# Designing a minibinder against an antirepressor N-terminal domain

The target is an antirepressor protein Ant N-terminal domain-containing protein, and the site chosen on it poses a mixed chemical problem. One part is a β-strand edge whose backbone can hydrogen-bond to a partner. Beside it lies a greasy surface of aliphatic and aromatic side chains from strands and helices, with charged residues scattered around it. A binder has to cover the nonpolar surface without stranding charge there, and still satisfy the polar groups nearby. Everything below, both structures and outcomes, was computed by a structure prediction model, and no experiment has tested it.

Target sequence: MSNQVITVNEKEISIQSYYNEKFVAIKPICEAIGVDYDNQIEKINSDEILSQLTPLRGATGADGKTYKMRVISLRYVFGWLFTINPNKVKPEIKQDVINYKKECYDALFDTFTKRTSILKEKTKLQLEIEALEKELEEDTRVQKIKELKSSVKNASQRLNSLDKNVVDEQLDLFKKE

Starting minibinder, the first baseline: SISEDELLNKMIEYLEKYKNGEMSKKDFEEGIAYLRENADEDDFIEGFMFLMMLYYMGKDVKLQ

Here is the predicted structure of the unmutated complex.
């Protein structure tokens, strides 16, 4: 089990591994980004999905001691942060929250649309490669190259056989004496 | 492929260097693209969503 520790805005956030999942405590994140922890927990507790995704677990606080803290998987952190209302946060972080949410919208849209588009393009390119490879197979120059390579391989085998026979003949001469 | 732990560490390391001026925006973006190509896709998406939070809301980010 590896624990990763980062400092974000002078607050320590410990990223802990549990059964191949990574978790972070909610309170250190709230302190790092400047949102009110109690308000966020109240909102999380009232959310049918987020409340189930934020169990109480042993986690390292900002002081380095272990406490029972509400934690969330890295998989779901963006879902929680996405619920933050930029009109109800401190003025100095409002634009940061807006920028984060906008980027999440763009990333999600790009992920779905780009993945589908890339898969279609990949399939098209694979079909073009297959068509060109078929044309190359029928090209007499490609056939000649294959024949020449085979002939070189055959000559190498014949040379290896001759070398083996010479060694065997020398060994036989020594045995007669 | 890159392990999940190494992937997350590299993402945060690149972000730290970018925010410290030790890595250009171009090099940062190329580094993240490299990680995407060499990591499990689900691991990458999970780490990248966390990385975006650090990018926009972490004025200072330091690994360990």
């Amino acid at each position: 089990m590896s624990n990763q520790v980062i400092t974000v805005n002078e607050k320590e956030i410990s990223i802990q591994s549990y059964y191949n999942e990574k978790f972070v405590a909610i309170k250190p994140i709230c302190e790092a980004i400047g949102v009110d922890y109690d308000n966020q927990i109240e909102k999380i507790n009232s959310d049918e999905i987020l409340s189930q995704l934020t169990p109480l677990r042993g986690a390292t606080g900002a002081d380095g001691k272990t406490y029972k803290m509400r934690v969330i998987s890295l998989r779901y952190v963006f879902g929680w942060l996405f619920t933050i209302n930029p009109n109800k946060v401190k003025p100095e972080i409002k634009q940061d929250v807006i920028n984060y949410k906008k980027e999440c919208y763009d990333a999600l849209f790009d992920t779905f649309t780009k993945r589908t588009s890339i898969l279609k393009e990949k399939t098209k390119l694979q079909l073009e490669i297959e068509a060109l490879e078929k044309e190359l197979e029928e090209d007499t120059r490609v056939q000649k190259i294959k024949e020449l390579k085979s002939s070189v391989k055959n000559a190498s085998q014949r040379l290896n056989s001759l070398d083996k026979n010479v060694v065997d003949e020398q060994l036989d001469l020594f045995k007669k004496e | 492929s890159i392990s999940e732990d190494e992937l997350l560490n590299k993402m945060i390391e690149y972000l730290e260097k970018y925010k410290n001026g030790e890595m250009s925006k171009k090099d940062f973006e190329e580094g993240i693209a490299y990680l995407r190509e060499n990591a499990d896709e689900d691991d990458f998406i999970e780490g990248f969503m966390f990385l975006m939070m650090l990018y926009y809301m972490g004025k200072d980010v330091k690994l360990q």

In the starting model, binder helix 3 supplied most of the nonpolar contact. Phe50 lay against target Ile6, Ile15, Val24 and Leu74, while Met53 and Met57 reached the region around target Tyr100. Helix 1 covered target Gln4 and Lys22, and the binder's C-terminal segment paired backbone to backbone with target Val5, Thr7 and Asn9.

## M52N, L54I and G58R

The first candidate changed two helix 3 residues, M52N and L54I, and a loop residue, G58R. Affinity annotation (M52N, L54I, G58R): a large predicted decline from the baseline, which stayed as it was. Met52 had sat against target Tyr100, Glu103 and Cys104, and Leu54 against target Ile6 and Val8; Gly58 only grazed Val8 and Asn9. The model could not place the variant with confidence, so no new contacts can be read. Polar Asn52 probably suited the Met52 site poorly, but the three changes were not separated.

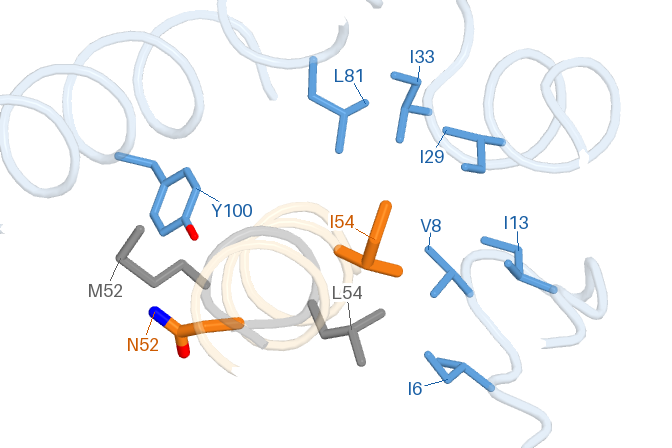
Close-up of M52N and L54I, with the old side chains in gray, the new ones in orange and target residues Ile6, Val8, Ile13, Ile29, Ile33, Leu81 and Tyr100 in blue. Dashes in these pictures mark polar contacts in a single prediction; the discussion ignores those that don't recur across predictions.

## F50V and M53V

This candidate placed valine at two helix 3 positions, F50V and M53V. Binding to the target under this pair was predicted to be severely impaired, and the baseline stood. Phe50 had filled the space between target Ile6, Ile15, Val24 and Leu74, and Met53 had touched target Leu81 and Tyr100. No reliable pose emerged for the valines. Both are nonpolar but smaller than what they replaced, so lost contact area is a likely reason.

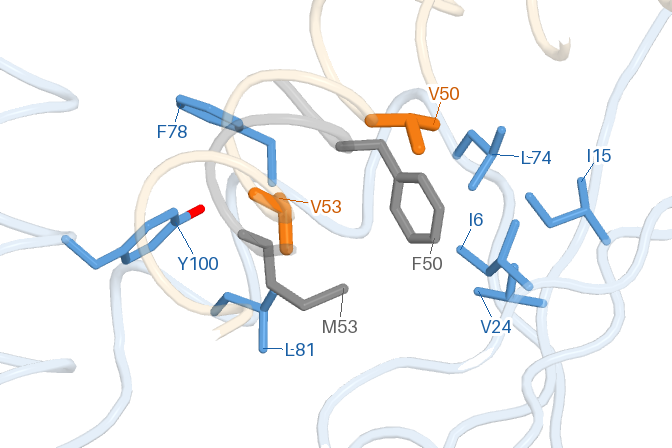
Close-up of F50V and M53V beside target residues Ile6, Ile15, Val24, Leu74, Phe78, Leu81 and Tyr100.

## L8A, N9F and K59R

Here two helix 1 mutations, L8A and N9F, were joined by K59R in the loop after helix 3. For this binder, the combination was predicted to hinder binding, plainly but not drastically, and it was not carried forward. Leu8 had covered target Gln4, Ile15 and Lys22; Ala8 kept only a light touch on Gln4 and Lys22. The binder's Asn9 had hydrogen-bonded to target Gln4, and Phe9 merely brushed it. Arg59 kept the backbone hydrogen bond to target Asn9 and added a salt bridge with target Asp96. That gain evidently did not offset the rest, perhaps because alanine is too small to replace leucine's contact.

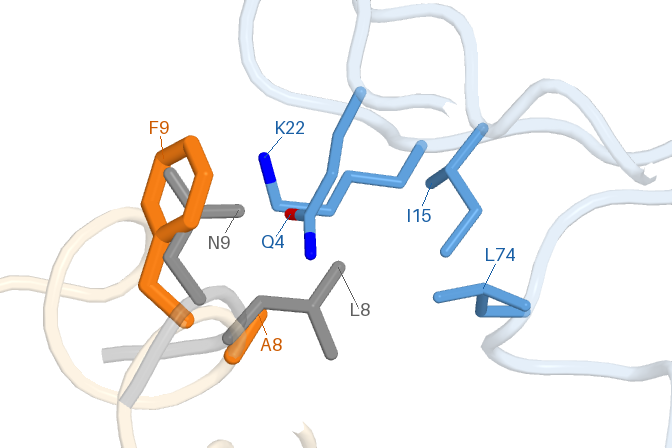
Close-up of L8A and N9F beside target residues Gln4, Ile15, Lys22 and Leu74.

## I12E, G58N and K59F

The next candidate combined I12E on helix 1 with G58N and K59F in the loop. With these applied, binding to the target was presumably much reduced, and the baseline was kept. Ile12 had rested on target Ile6, Gly58 had lightly touched target Val8 and Asn9, and Lys59 had offered its backbone to target Asn9. The variant's pose was too uncertain to show what replaced them. A negative charge facing an isoleucine is the most obvious liability, though the loop changes may have contributed.

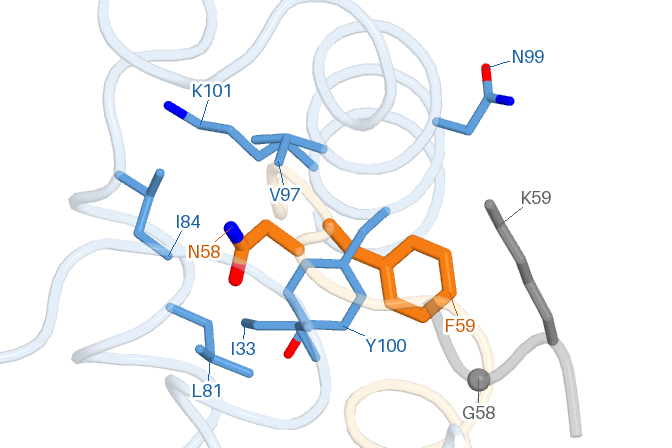
Close-up of G58N and K59F, with the variant laid onto the earlier design's pose, beside target residues Ile33, Leu81, Ile84, Val97, Asn99, Tyr100 and Lys101.

## E46Q and F50R

Both mutations fell on helix 3: E46Q and F50R. Affinity annotation (E46Q, F50R): a large predicted decline from the baseline, which was retained. Glu46 had lain against target Leu74 and Arg75, with its side chain hydrogen-bonded to the backbone of Arg75. Phe50 occupied its nonpolar pocket. The model lost confidence in how the variant docks. Arg50 would bring a positive charge to a largely aliphatic surface, a probable cause, while the effect of Gln46 remains unknown.

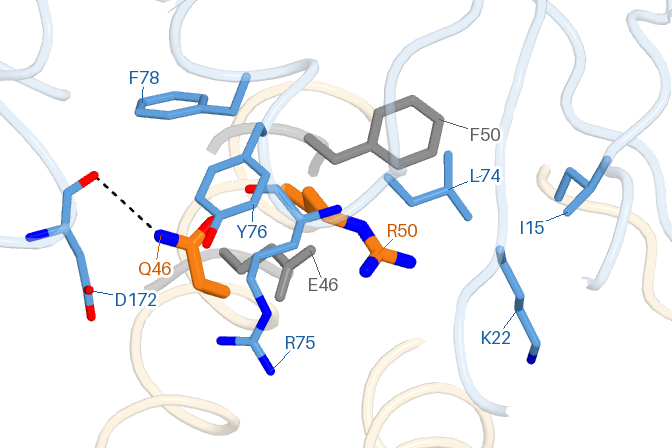
Close-up of E46Q and F50R beside target residues Ile15, Lys22, Leu74, Arg75, Tyr76, Phe78 and Asp172.

## L8Y, L54M and K59Y

This candidate carried L8Y on helix 1, L54M on helix 3 and K59Y in the loop. Binding under these mutations was predicted to be strongly impaired, so the baseline did not move. Leu8 had contacted target Gln4, Ile15 and Lys22, Leu54 had met target Ile6 and Val8, and Lys59 had contributed a backbone hydrogen bond to target Asn9. Without a trustworthy pose, the contacts do not reveal which replacement did the damage.

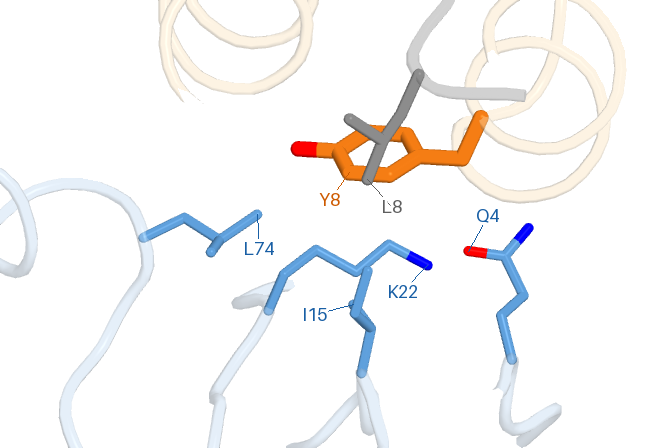
Close-up of L8Y beside target residues Gln4, Ile15, Lys22 and Leu74.

## M57F and Q64H

M57F lay near the end of helix 3, and Q64H was at the binder's C-terminus. For this binder, the pair was predicted to help binding, a plain gain, and it became the new baseline. Met57 had touched target Ile33, Val97 and Tyr100; Phe57 kept those contacts, added Asp96 and preserved the backbone hydrogen bond to target Asn9. His64 held the backbone pairing with target Val5, as Gln64 had, while also contacting Val5 and Ile6 and hydrogen-bonding to Thr7. A larger aromatic side chain at 57 may have helped, but the shares of the two mutations cannot be divided.

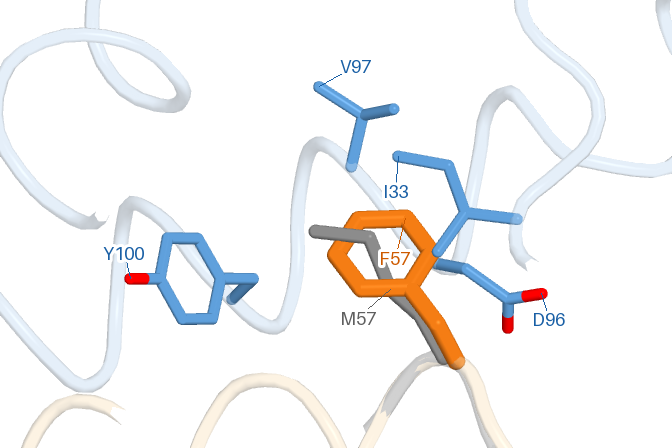
Close-up of M57F beside target residues Ile33, Asp96, Val97 and Tyr100.

## F50Y, M53A and H64Q

Against the updated baseline, this candidate made F50Y and M53A on helix 3 and returned the C-terminus to glutamine with H64Q. With all three applied, binding was presumably far weaker, and the baseline held. Phe50 still filled its nonpolar pocket, Met53 now touched target Ile29 and Leu81, and His64 bridged target Val5, Ile6 and Thr7. The variant gave no dependable pose. Tyrosine adds a hydroxyl in greasy surroundings and alanine gives up most of methionine's bulk; either could explain the drop.

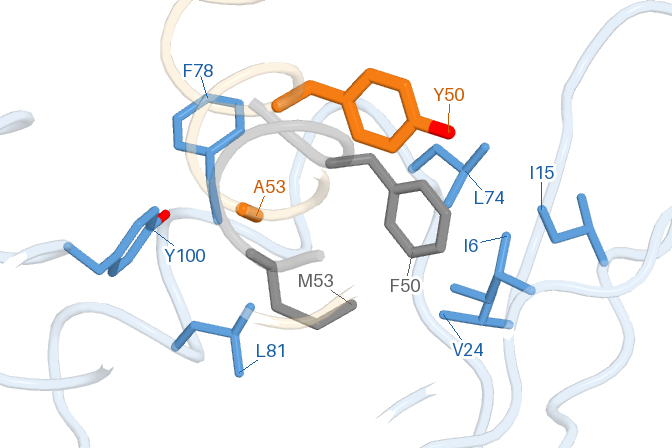
Close-up of F50Y and M53A beside target residues Ile6, Ile15, Val24, Leu74, Phe78, Leu81 and Tyr100.

## E4G, F57V and L63D

These mutations were spread out: E4G on helix 1, F57V on helix 3 and L63D in the C-terminal strand. Affinity annotation (E4G, F57V, L63D): a large predicted decline, with the baseline unchanged. Glu4 had lain along target Lys22, Phe57 had covered target Ile33, Asp96, Val97 and Tyr100, and Leu63 had made slight contact with Val5 and Ile6. The new arrangement could not be modelled confidently. Valine is smaller than either Phe57 or the original Met57, so lost coverage there is a reasonable suspicion.

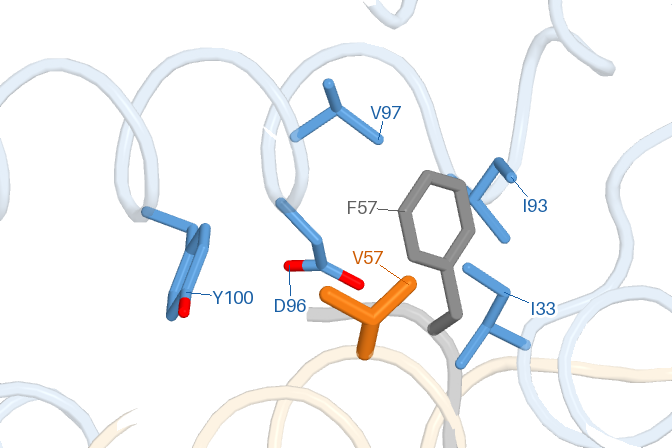
Close-up of F57V beside target residues Ile33, Ile93, Asp96, Val97 and Tyr100.

## M52D and Y56K

Two neighbors on one face of helix 3 were altered, M52D and Y56K. Binding to the target was predicted to be badly impaired, and neither mutation was kept. Met52 had sat against target Tyr100 and Glu103. Tyr56 had covered target Asn99, Tyr100 and Glu103, with a hydrogen bond to Glu103. The variant's placement was unreliable. Asp52 would put a negative charge near Glu103, a plausible source of repulsion, and Lys56 gives up the aromatic ring.

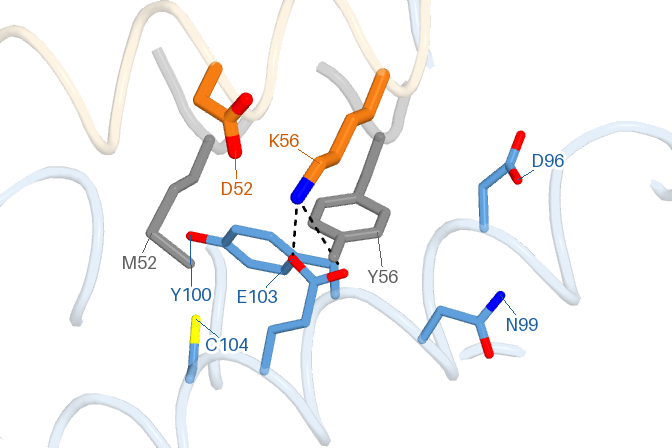
Close-up of M52D and Y56K beside target residues Asp96, Asn99, Tyr100, Glu103 and Cys104.

## Y56N and G58K

This candidate paired Y56N on helix 3 with G58K in the loop. For this binder, the combination was predicted to hinder binding severely, and the baseline remained. Tyr56 had the same contacts with target Asn99, Tyr100 and Glu103, while Gly58 lay lightly near Val8 and Asn9. No confident docking was recovered. Asparagine is smaller and lacks an aromatic ring, which may account for part of the loss; Lys58 cannot be judged separately.

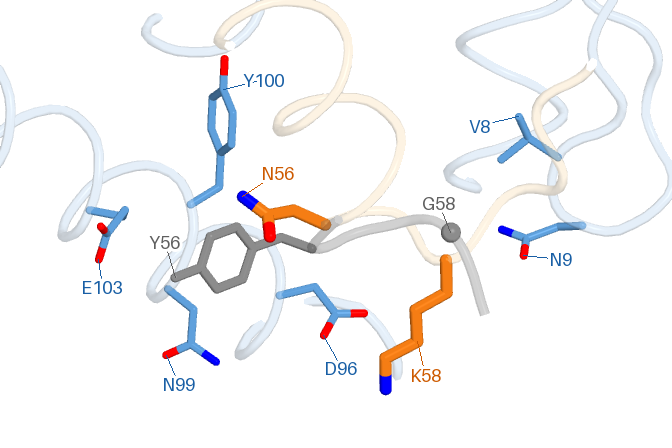
Close-up of Y56N and G58K, with the variant laid onto the earlier design's pose, beside target residues Val8, Asn9, Asp96, Asn99, Tyr100 and Glu103.

## L8R and N9L

Both mutations were on helix 1, L8R and N9L. With them applied, binding was presumably reduced, a plain loss that left the baseline in place. Arg8 hydrogen-bonded to target Gln4 and still touched Ile15 and Lys22, but it put like charge close to Lys22. Leu9 lost the hydrogen bond that the binder's Asn9 had made to target Gln4. The binder also shifted, losing Leu54's contact with target Val8 and Tyr56's with Asn99. Repulsion between Arg8 and Lys22 is a likely contributor.

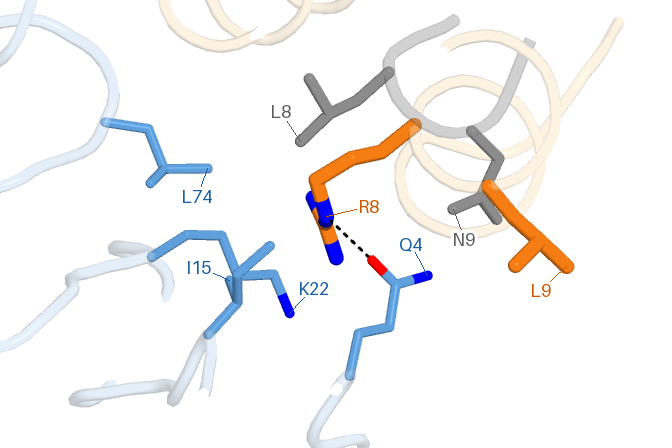
Close-up of L8R and N9L beside target residues Gln4, Ile15, Lys22 and Leu74.

## L8Y and E41F

L8Y on helix 1 was tried here alongside E41F on helix 3. Affinity annotation (L8Y, E41F): a plain predicted decline, so the baseline stayed. Tyr8 gave up target Gln4, Ile15 and Lys22 and met Leu74 instead. Phe41 still lay against target Arg115, but the salt bridge made by Glu41 was gone. Losing that charge pairing probably cost something, as may the displaced contacts of residue 8.

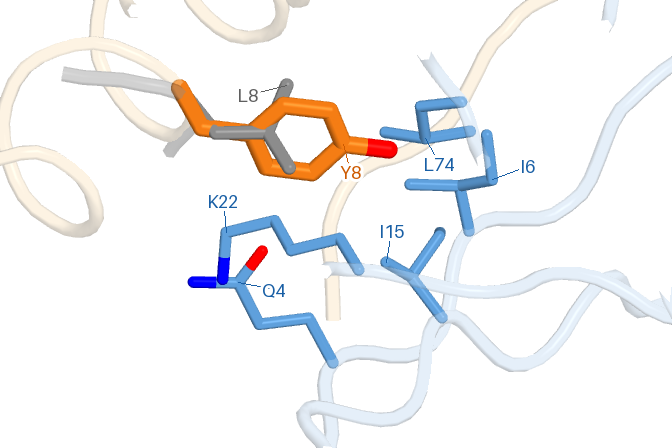
Close-up of L8Y beside target residues Gln4, Ile6, Ile15, Lys22 and Leu74.

## Y56P and V61T

Y56P fell within helix 3 and V61T in the short C-terminal strand. Binding under this pair was predicted to be greatly impaired, and the baseline was retained. Tyr56 had engaged target Asn99, Tyr100 and Glu103, whereas Val61 only skimmed Thr7. The model offered no firm pose. Proline commonly disrupts helices and also removes the aromatic ring, so Y56P is the likelier culprit, although V61T was not tested alone.

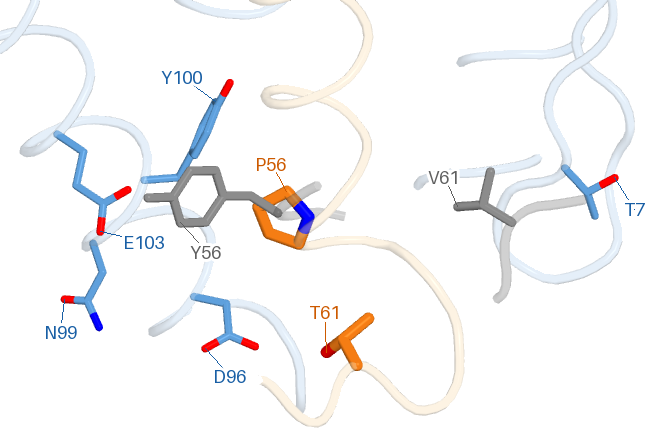
Close-up of Y56P and V61T beside target residues Thr7, Asp96, Asn99, Tyr100 and Glu103.

## I12F, M49L and M52L

This candidate exchanged nonpolar residues for other nonpolar ones: I12F on helix 1, and M49L and M52L on helix 3. For this binder, the set was predicted to help binding, a plain improvement, and it became the baseline. Phe12 kept target Ile6 and added Ile15. Leu49 extended from Phe78 to Cys104 and Leu108, and Leu52 met Tyr100, Glu103 and Cys104. Some contacts disappeared, including Tyr56's hydrogen bond to target Glu103. Broader nonpolar coverage may have outweighed them, but no single mutation can claim the gain.

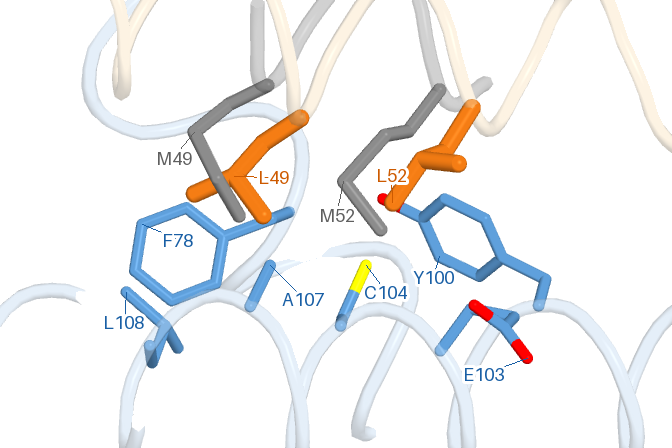
Close-up of M49L and M52L beside target residues Phe78, Tyr100, Glu103, Cys104, Ala107 and Leu108.

## E46I and D60S

The mutations here were E46I on helix 3 and D60S in the C-terminal loop. With both applied, binding was presumably enhanced, again plainly, and they were carried into the baseline. Ile46 kept contact with target Leu74 and Arg75 but lost the side-chain hydrogen bond to the Arg75 backbone. Ser60 preserved the backbone hydrogen bonding with target Asn9. A nonpolar side chain may suit Leu74 better than glutamate did; the contacts do not show what Ser60 added.

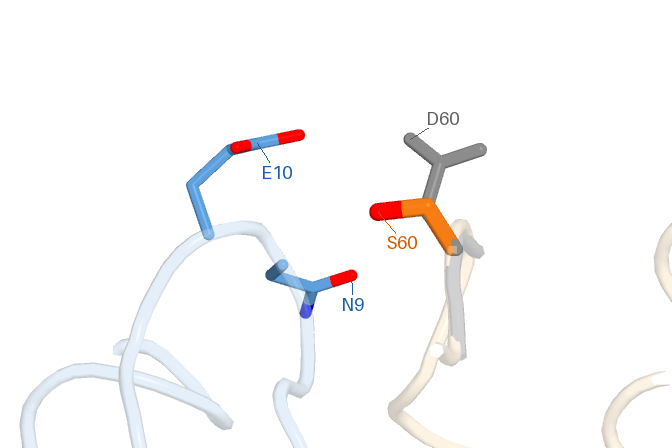
Close-up of D60S beside target residues Asn9 and Glu10.

## The final design

The last baseline was the best design overall, with a confidently modelled interface and far stronger predicted binding than the start. It combined I12F, E46I, M49L, M52L, M57F, D60S and Q64H.

Final sequence: SISEDELLNKMFEYLEKYKNGEMSKKDFEEGIAYLRENADEDDFIIGFLFLLMLYYFGKSVKLH

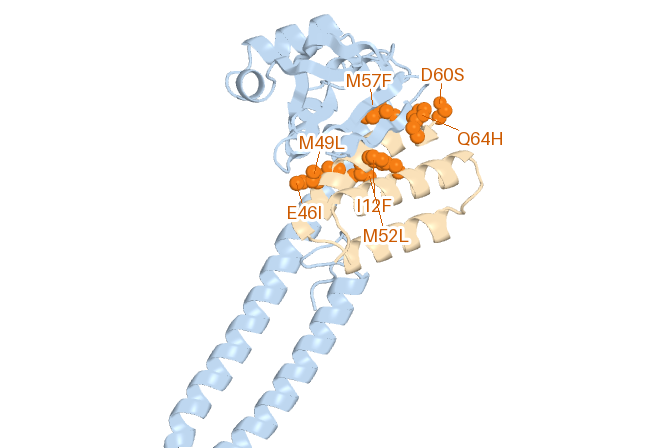
The whole final complex, with the target in pale blue, the binder in pale orange and the side chains that differ from the start as orange spheres.

## What this target wants from a binder

The predictions favor a nonpolar helix 3 as the core of the interface. Position 50 looks best as phenylalanine, facing target Ile15, Val24, Leu74 and Val77; valine, arginine and tyrosine all accompanied large losses, though always with other changes. Methionine at 53 is the safer choice over valine or alanine. Leucine served well at 49 and 52, while asparagine and aspartate at 52 appeared in failed combinations. Tyrosine at 56 should stay, since lysine, asparagine and proline all coincided with large declines. A large nonpolar residue is favored at 57, with phenylalanine in the best design and valine best avoided.

On helix 1, the predictions favor leucine at 8 and asparagine at 9, near target Gln4 and Lys22, and a nonpolar residue at 12, where phenylalanine reaches target Ile6 and Ile15. Added positive charge near Lys22 is a risk. Glu41 is worth keeping for its salt bridge with target Arg115, while isoleucine is favored at 46, beside Leu74.

The C-terminal segment should preserve its backbone pairing with target Val5, Thr7 and Asn9. Serine at 60 and histidine at 64 are compatible with that. Glycine at 58 and lysine at 59 are the cautious choices, because every replacement tried there came in a losing combination. Most of these lessons rest on grouped mutations, so single changes would be the clearest next test.